# Reading an antibody interface on an acyl carrier protein

A lone glycine sits where an acidic helix of the target gives way to a loop, leaving the backbone open to an approaching side chain. The target is an acyl carrier protein from Streptomyces, and the binder is an antibody Fv.

Target sequence: MPGTTGQRTESRQAALQDWLTTEIAQLLGTEPQDIDRSAAFGEYGLESISGLTLAAAIEDHLGIEVDPTVVWDHPSIDALATHLIEAQAATS

Starting binder: VH: QVQLVQSGAEVKKPGASVKVSCKASGYTFLSYSIHWVRQAPGQGLEWMGRIRLYINETKYAPRLQDRVTMTRDTSTSTVYMELSSLRSEDTAVYYCARRDYNGLGYWGQGTTVTVSS VL: DVVMTQSPLSLPVTLGQPASISCKSSQSLVNELGIELLNWFQQRPGQSPRRLIYEASKRVSGVPDRFSGSGSGTDFTLKISRVEAEDVGVYYCMQQFQAPLTFGQGTRLEIK

Folding the sequences together gives this model.
Amino acid sequence: MPGTTGQRTESRQAALQDWLTTEIAQLLGTEPQDIDRSAAFGEYGLESISGLTLAAAIEDHLGIEVDPTVVWDHPSIDALATHLIEAQAATS
Amino acid sequence: QVQLVQSGAEVKKPGASVKVSCKASGYTFLSYSIHWVRQAPGQGLEWMGRIRLYINETKYAPRLQDRVTMTRDTSTSTVYMELSSLRSEDTAVYYCARRDYNGLGYWGQGTTVTVSS
Amino acid sequence: DVVMTQSPLSLPVTLGQPASISCKSSQSLVNELGIELLNWFQQRPGQSPRRLIYEASKRVSGVPDRFSGSGSGTDFTLKISRVEAEDVGVYYCMQQFQAPLTFGQGTRLEIK
């Protein structure tokens, strides 16, 4: 059995944030530690095609469908990770 | 609402190619991937691949990778699947299906392809 | 490739009686969010497949509540609590954990 819902959600959020940071660093050609997770994606130059590529990577990583616009609807690593976890919890 | 309408039945000879169309309506065409699944007579379902429309990206089953091509035409909201170097084992019903959050939720009516000498 | 194994492959059932179909995967189907990426489909004679269950246990809107899914990890079950004549067809499990997407061999449900 998993732990409390709050602890599992925070652990999953941290893991998802780590994964997103790594993916975005790869897309930008930089290191994960150079990525500000709270900054809007436009502030560090994530272009439109890279946002769509990130959405596709999320679908592959999680095995679920996401709206291609999800990256701009939730435009930071923190916001996107929160959304992905909250969207899943709402379908339960 | 959501509909996937496929092209009609095909009869082909070994070594030929077939191109099956899947016309989508009732939703935002580029927002969802289209998968292709086939079913040989009396057999189960075999996934052939998918096209992720919004970045025009394909992934194919390794067994078919050398012979299958999936393309899109955004002006007609249509996806195509082409299978080349046909063999009798390719005789099947070919389905297109749209992937949504809950898996392959909407299926075309199927296209029968018969490969015979 | 993830191998999906169904049993039984042929399932004759008396009307009104329960039916149970097993599906086993060669590896865990749980993703990072804890989602079981296992689906069940019904294919009636002469028709396209129809989605019944997603995420192992969630019933698609419009699917009768006599259909239920359960299981986790690698072992999954589809149950029909009271089989009706309209339930005749072939049932498939499918994993969407990773490409290539793979189906079980199918279970043909028939009325005795």

All structures and outcomes here are computed, and none has been checked by experiment. Numbering runs sequentially along each chain, and binder residues are marked heavy-chain or light-chain. Each variant is compared with the parent, the best design so far.

## The central loop and its flanking helices

After heavy-chain Arg99→Ser, does the binder hold the target more or less avidly? More avidly, the prediction suggests. In CDR-H3, arginine hydrogen-bonds to the backbone of target Gly63, whereas serine bonds to target Glu65. A compact polar group may fit beside this glutamate better than a long charged one. The replacement is carried forward.

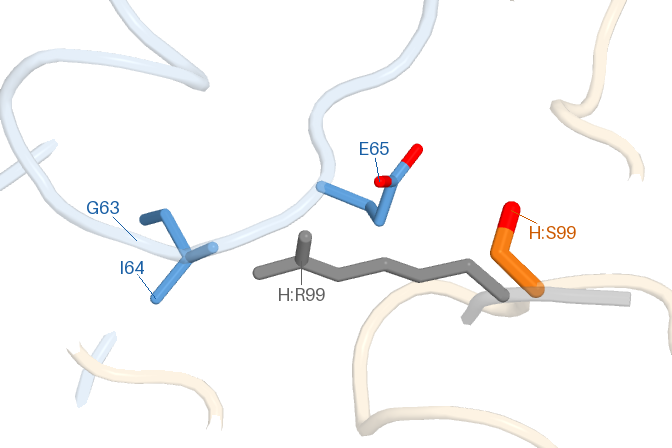
Heavy-chain Arg99→Ser, with the old side chain gray, the new one orange, and target Gly63, Ile64 and Glu65 blue. Throughout, dashed lines are the polar contacts of just the one model drawn; the text counts only contacts that most of the models share.

Does heavy-chain Tyr101→Met + light-chain Tyr54→Trp tend to improve or spoil predicted binding? It seems to do neither. The CDR-H3 tyrosine rests against target Glu65, which methionine only brushes. The framework tryptophan grazes target Thr91, where its predecessor makes no lasting contact. The parent stays.

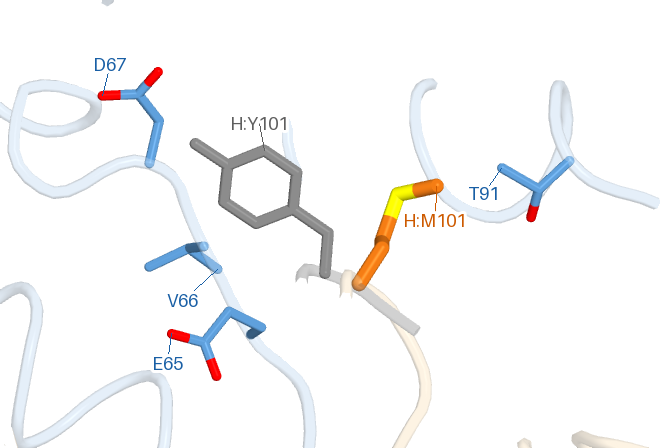
Heavy-chain Tyr101→Met near target Glu65, Asp67 and Thr91.

What is the net effect of light-chain Glu32→Leu + Gln96→Asn? None on modelled binding. In CDR-L1, leucine trades a hydrogen bond to target His61 for packing against target Leu16, Trp19, His61 and Leu62. In CDR-L3, the shorter asparagine loses the bond to target Gly63's backbone. Gain and loss may cancel, and neither replacement is kept.

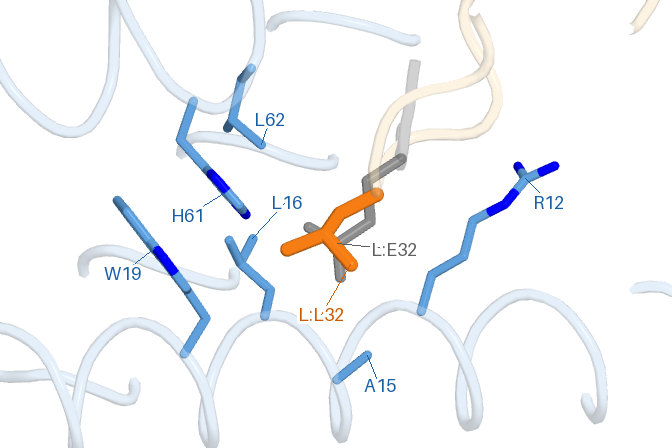
Light-chain Glu32→Leu near target Leu16, Trp19, His61 and Leu62.

Does heavy-chain Tyr54→Arg + Asp100→Tyr strengthen the binder's hold? No, predicted binding stays roughly level. In CDR-H2, tyrosine touches target Leu52, Ala56, Glu59 and Pro68, while arginine keeps only Leu52. Either residue at heavy-chain 100 merely skims target Glu65. The pose shifts, and fresh packing elsewhere, including heavy-chain Ile55 against target Thr53, may compensate. The parent is retained.

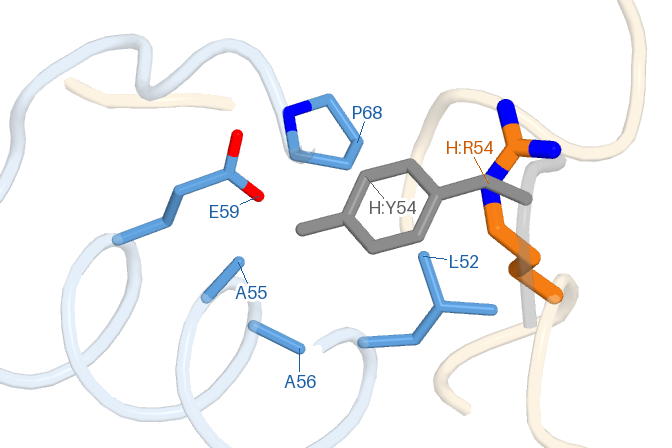
Heavy-chain Tyr54→Arg near target Leu52, Ala56, Glu59 and Pro68.

Is binding worse or better with heavy-chain Ser31→Lys + light-chain Phe97→Arg? Better, as computed. Where serine hardly reaches target Pro68, the CDR-H1 lysine lies against it and forms a salt bridge with target Asp67. The CDR-L3 arginine bonds to the backbone of target His61, replacing a phenylalanine with no stable contact. Positive charge plausibly suits this acidic surface, though the pair shares the credit. Both are carried forward.

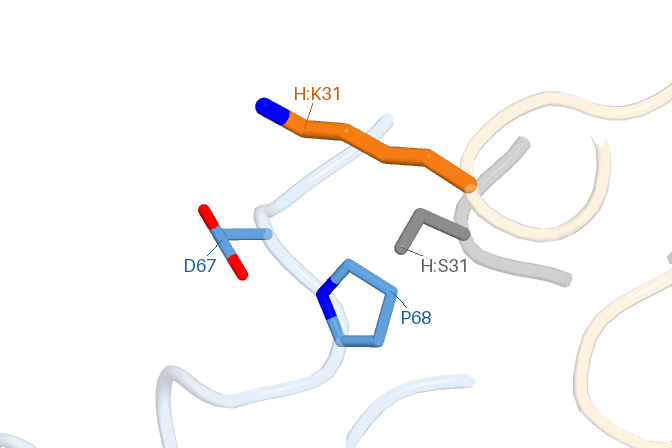
Heavy-chain Ser31→Lys beside target Asp67 and Pro68.

## The acidic helix and the target's tail

After heavy-chain Arg52→Tyr, is binding more or less avid? Less avid, by prediction. This CDR-H2 arginine forms salt bridges with target Glu59 and Asp60. Tyrosine still touches target Ala56 and hydrogen-bonds to Asp60, but carries no charge. Neighboring basic residues pick up salt bridges, apparently without making good the loss, so arginine stays.

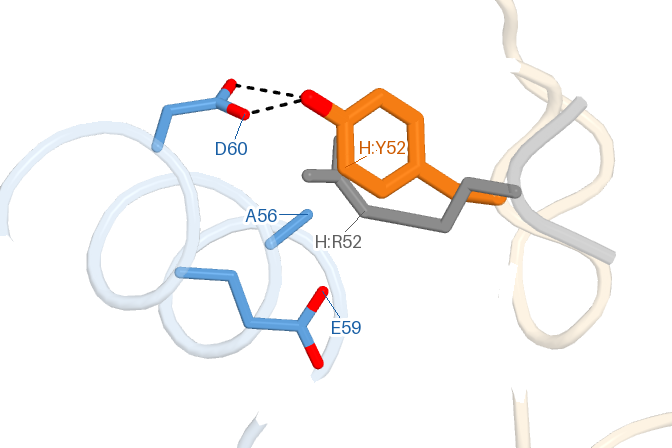
Heavy-chain Arg52→Tyr beside target Ala56, Glu59 and Asp60.

Would heavy-chain Tyr54→Val tend to improve or spoil binding? It is expected to spoil it. Tyrosine spreads across target Leu52, Ala55, Ala56, Glu59 and Pro68, hydrogen-bonding to Glu59 and the Ala56 backbone. Valine reaches only Pro68, probably because it is too short to span the patch, and it has no hydroxyl to offer. Tyrosine remains.

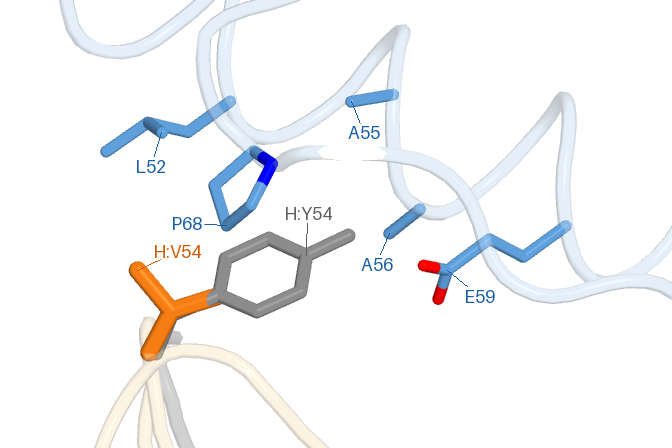
Heavy-chain Tyr54→Val near target Leu52, Ala56, Glu59 and Pro68.

What does light-chain Lys58→Asp do on balance? It brings a net loss in predicted binding. The framework lysine bonds to the backbone of target Thr91, in the tail, while aspartate pairs with target Arg8 in a shifted pose. Heavy-chain Lys31 and Arg50 leave target Asp67 and Asp60 for other acidic partners. The cost may lie in this wider rearrangement, and lysine is kept.

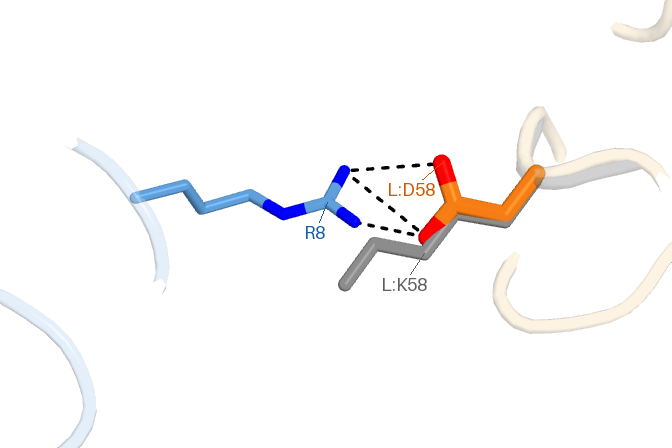
Light-chain Lys58→Asp near target Arg8, with the old binder laid onto the new pose.

## Around target Gly63, Glu65 and Pro68

Does heavy-chain Tyr32→His strengthen the grip on the target? Yes, modelled binding is stronger. In the parent, this CDR-H1 tyrosine scarcely meets target Glu65. Histidine both packs against it and hydrogen-bonds to it, suggesting that the smaller ring places a donor at a better distance. Histidine joins the parent.

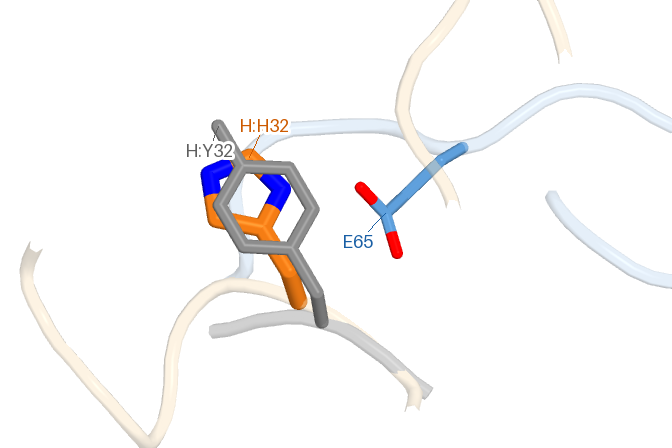
Heavy-chain Tyr32→His beside target Glu65.

Is binding worse or better with light-chain Asn31→Met + Leu37→Tyr? Far worse, in the prediction. In CDR-L1, methionine gives up asparagine's packing and backbone hydrogen bond at target Leu62 and leans on target His61. Tyrosine keeps leucine's contact with target Gly63 and takes over the Leu62 bond, but light-chain Glu32 loses its bond to His61. The larger side chains may fit poorly against this turn, although neither can be blamed alone. Both are dropped.

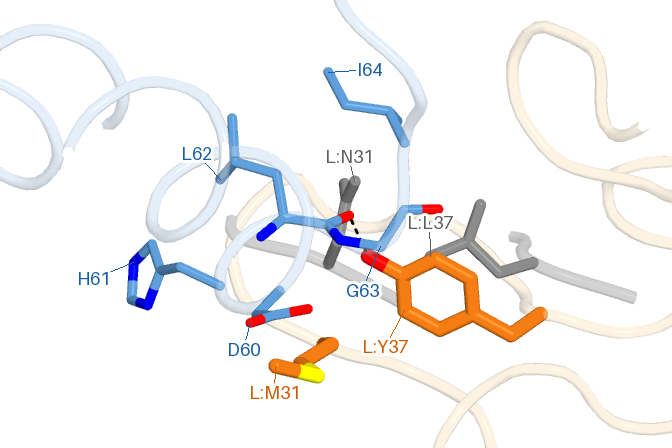
Light-chain Asn31→Met + Leu37→Tyr around target His61, Leu62 and Gly63.

After heavy-chain Ser99→Arg + light-chain Leu37→Ala, is the target held more or less avidly? Less avidly, the computation suggests. Arginine regains the backbone of target Gly63 and packs against target Ile64 and Glu65, but serine's bond to Glu65 goes. Alanine loses touch with Gly63, and light-chain Gln96 loses its bond there. The earlier preference for serine could explain the decline, leaving alanine's share uncertain. The parent stands.

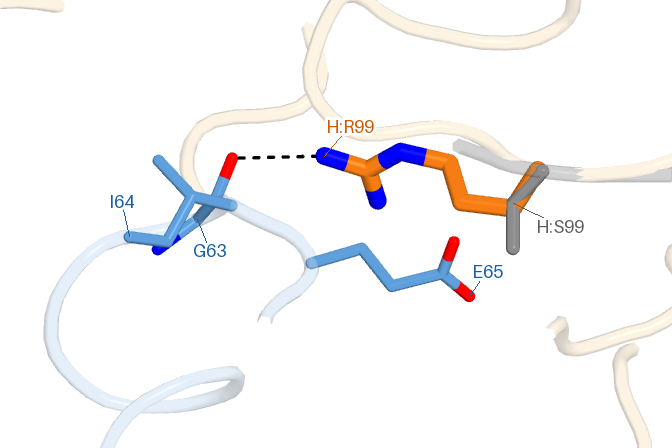
Heavy-chain Ser99→Arg beside target Gly63, Ile64 and Glu65.

Does heavy-chain Tyr54→Arg on its own tend to help or harm? It tends to harm predicted binding. Like valine, arginine keeps only target Pro68, surrendering the ring's packing and hydrogen bonds along the helix. The earlier level result with this replacement involves a different parent, a second replacement and a shifted pose, any of which might mask the cost. Tyrosine stays.

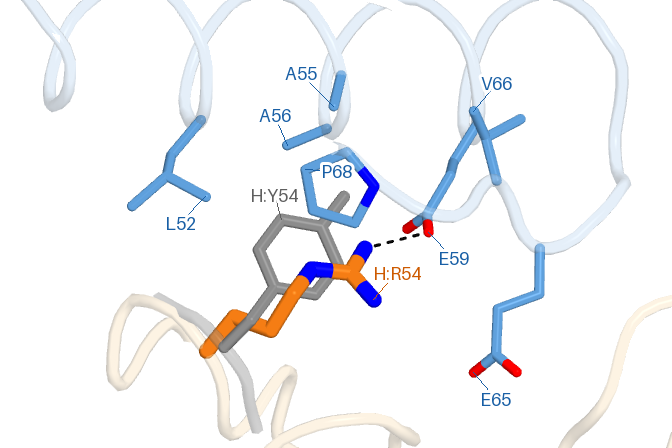
Heavy-chain Tyr54→Arg near target Leu52, Ala55, Ala56, Glu59 and Pro68.

## The terminal helices and the adjoining loop

What is the net effect of light-chain Leu33→Thr? No change in computed binding. Both CDR-L1 side chains nestle against target Leu62 and Ile85. A backbone hydrogen bond to target Arg12 disappears, while threonine adds packing and a hydrogen bond at target Gln88. The trade looks even, and leucine is retained.

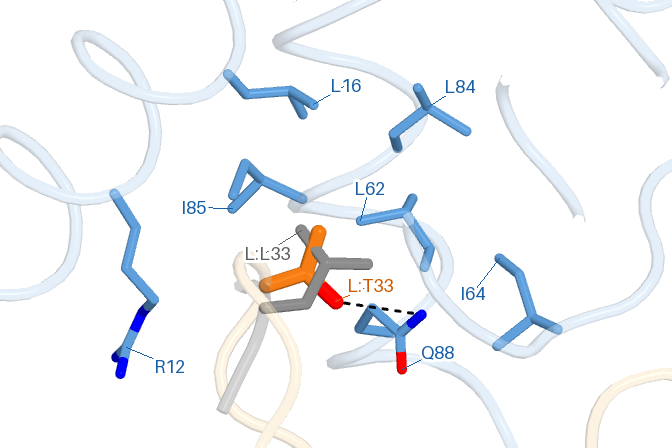
Light-chain Leu33→Thr among target Arg12, Leu62, Ile85 and Gln88.

Does heavy-chain Tyr101→His tighten the hold? No, expected binding stays about where it is. Histidine preserves the packing against target Ile64 and exchanges contact with target Thr91 for a bond to the backbone of target Glu65. A new hydrogen bond need not help when packing is lost, and the parent continues.

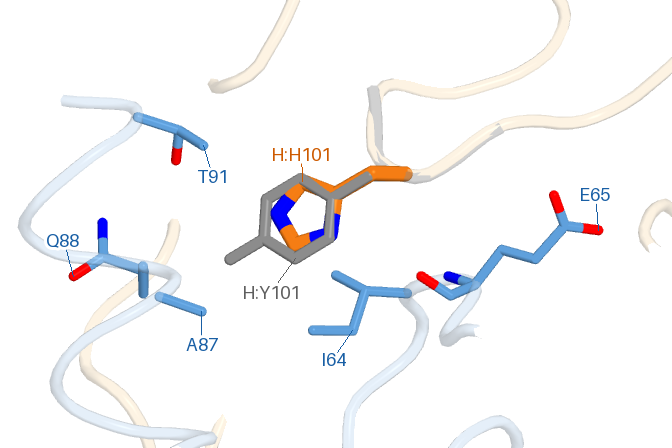
Heavy-chain Tyr101→His near target Ile64, Glu65 and Thr91.

Is predicted binding worse or better with heavy-chain Ser99→Asn? Neither. Asparagine rests against target Glu65 without serine's hydrogen bond, but heavy-chain Ser33 and the backbone of heavy-chain Tyr101 gain bonds to that glutamate. A modest polar residue seems acceptable if Glu65 still finds partners. Serine stays.

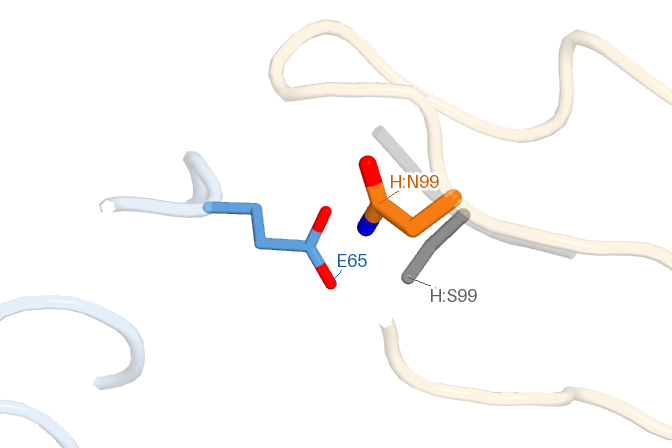
Heavy-chain Ser99→Asn beside target Glu65.

After heavy-chain Tyr101→Ile + Asn102→Thr, is binding more or less avid? Apparently neither, as modelled. In CDR-H3, isoleucine keeps target Thr91 but loses target Ile64, and threonine gives up asparagine's faint touch on Thr91. New bonds to Thr91 from light-chain Glu55 and Lys58 may offset this. Neither replacement is adopted.

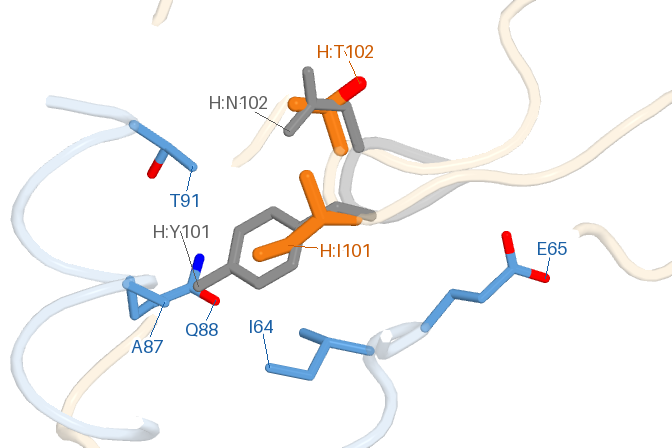
Heavy-chain Tyr101→Ile + Asn102→Thr near target Ile64, Gln88 and Thr91.

Would heavy-chain Tyr101→Arg improve or spoil binding? It is predicted to do neither. Tyrosine's packing against target Ile64 and Thr91 gives way to glancing contacts along the loop and last helix, which suggests that this packing contributes little. The parent is unchanged.

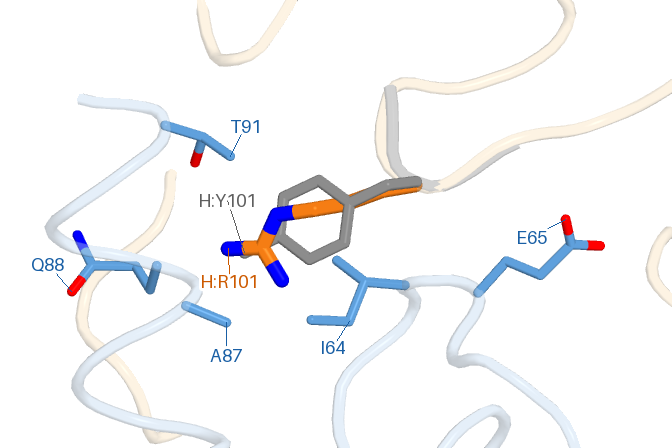
Heavy-chain Tyr101→Arg near target Ile64, Glu65, Ala87, Gln88 and Thr91.

What is the net result of light-chain Glu32→Leu + Arg97→Phe? Predicted binding is about the same. Leucine exchanges the bond to target His61 for nonpolar contact with target Leu16 and Leu62, while phenylalanine loses arginine's bond to the His61 backbone. This hints that heavy-chain Lys31 matters more than light-chain Arg97 in their joint gain, though leucine could be hiding a loss. The parent stays.

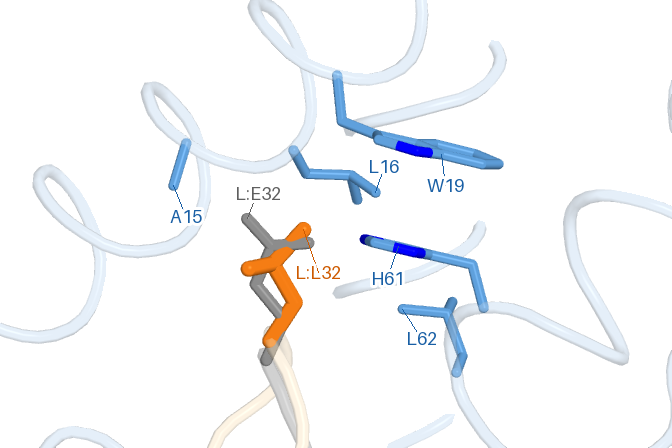
Light-chain Glu32→Leu near target Ala15, Leu16, His61 and Leu62.

## The whole interface

The best design overall carries heavy-chain Ser31→Lys + Tyr32→His + Arg99→Ser and light-chain Phe97→Arg. Its predicted binding is far better than the starting binder's, and its interface is modelled with confidence.

Final binder: VH: QVQLVQSGAEVKKPGASVKVSCKASGYTFLKHSIHWVRQAPGQGLEWMGRIRLYINETKYAPRLQDRVTMTRDTSTSTVYMELSSLRSEDTAVYYCARSDYNGLGYWGQGTTVTVSS VL: DVVMTQSPLSLPVTLGQPASISCKSSQSLVNELGIELLNWFQQRPGQSPRRLIYEASKRVSGVPDRFSGSGSGTDFTLKISRVEAEDVGVYYCMQQRQAPLTFGQGTRLEIK

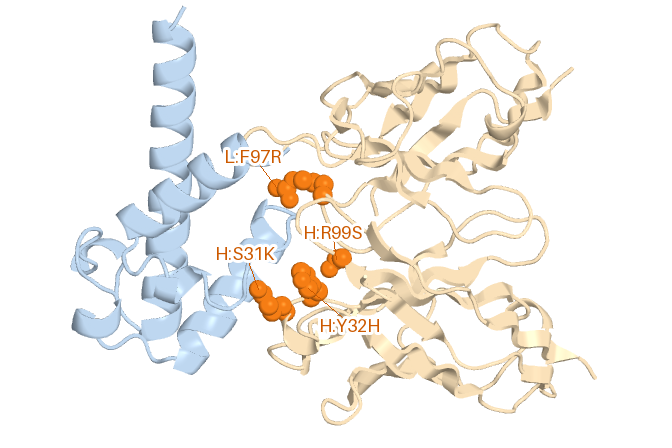
The final complex, with the target pale blue, the binder pale orange and side chains that differ from the start as orange spheres.

Along the acidic helix, the predictions favor a positive charge at heavy-chain 52 to pair with target Glu59 and Asp60, and a broad, hydrogen-bonding ring, tyrosine, at heavy-chain 54. At the loop, they favor compact polar partners for target Glu65: histidine at heavy-chain 32, and serine or asparagine at heavy-chain 99. Lysine at heavy-chain 31, facing target Asp67, probably helps too.

Against target Leu62 and Gly63, they support keeping light-chain Asn31 and Leu37, though the evidence comes only from paired replacements. Heavy-chain 101 and light-chain 32 and 33 appear tolerant. The changes to avoid are a long arginine at heavy-chain 99, loss of the charge at heavy-chain 52 or the ring at heavy-chain 54, an acid at light-chain 58, and enlarging light-chain 31 and 37 together.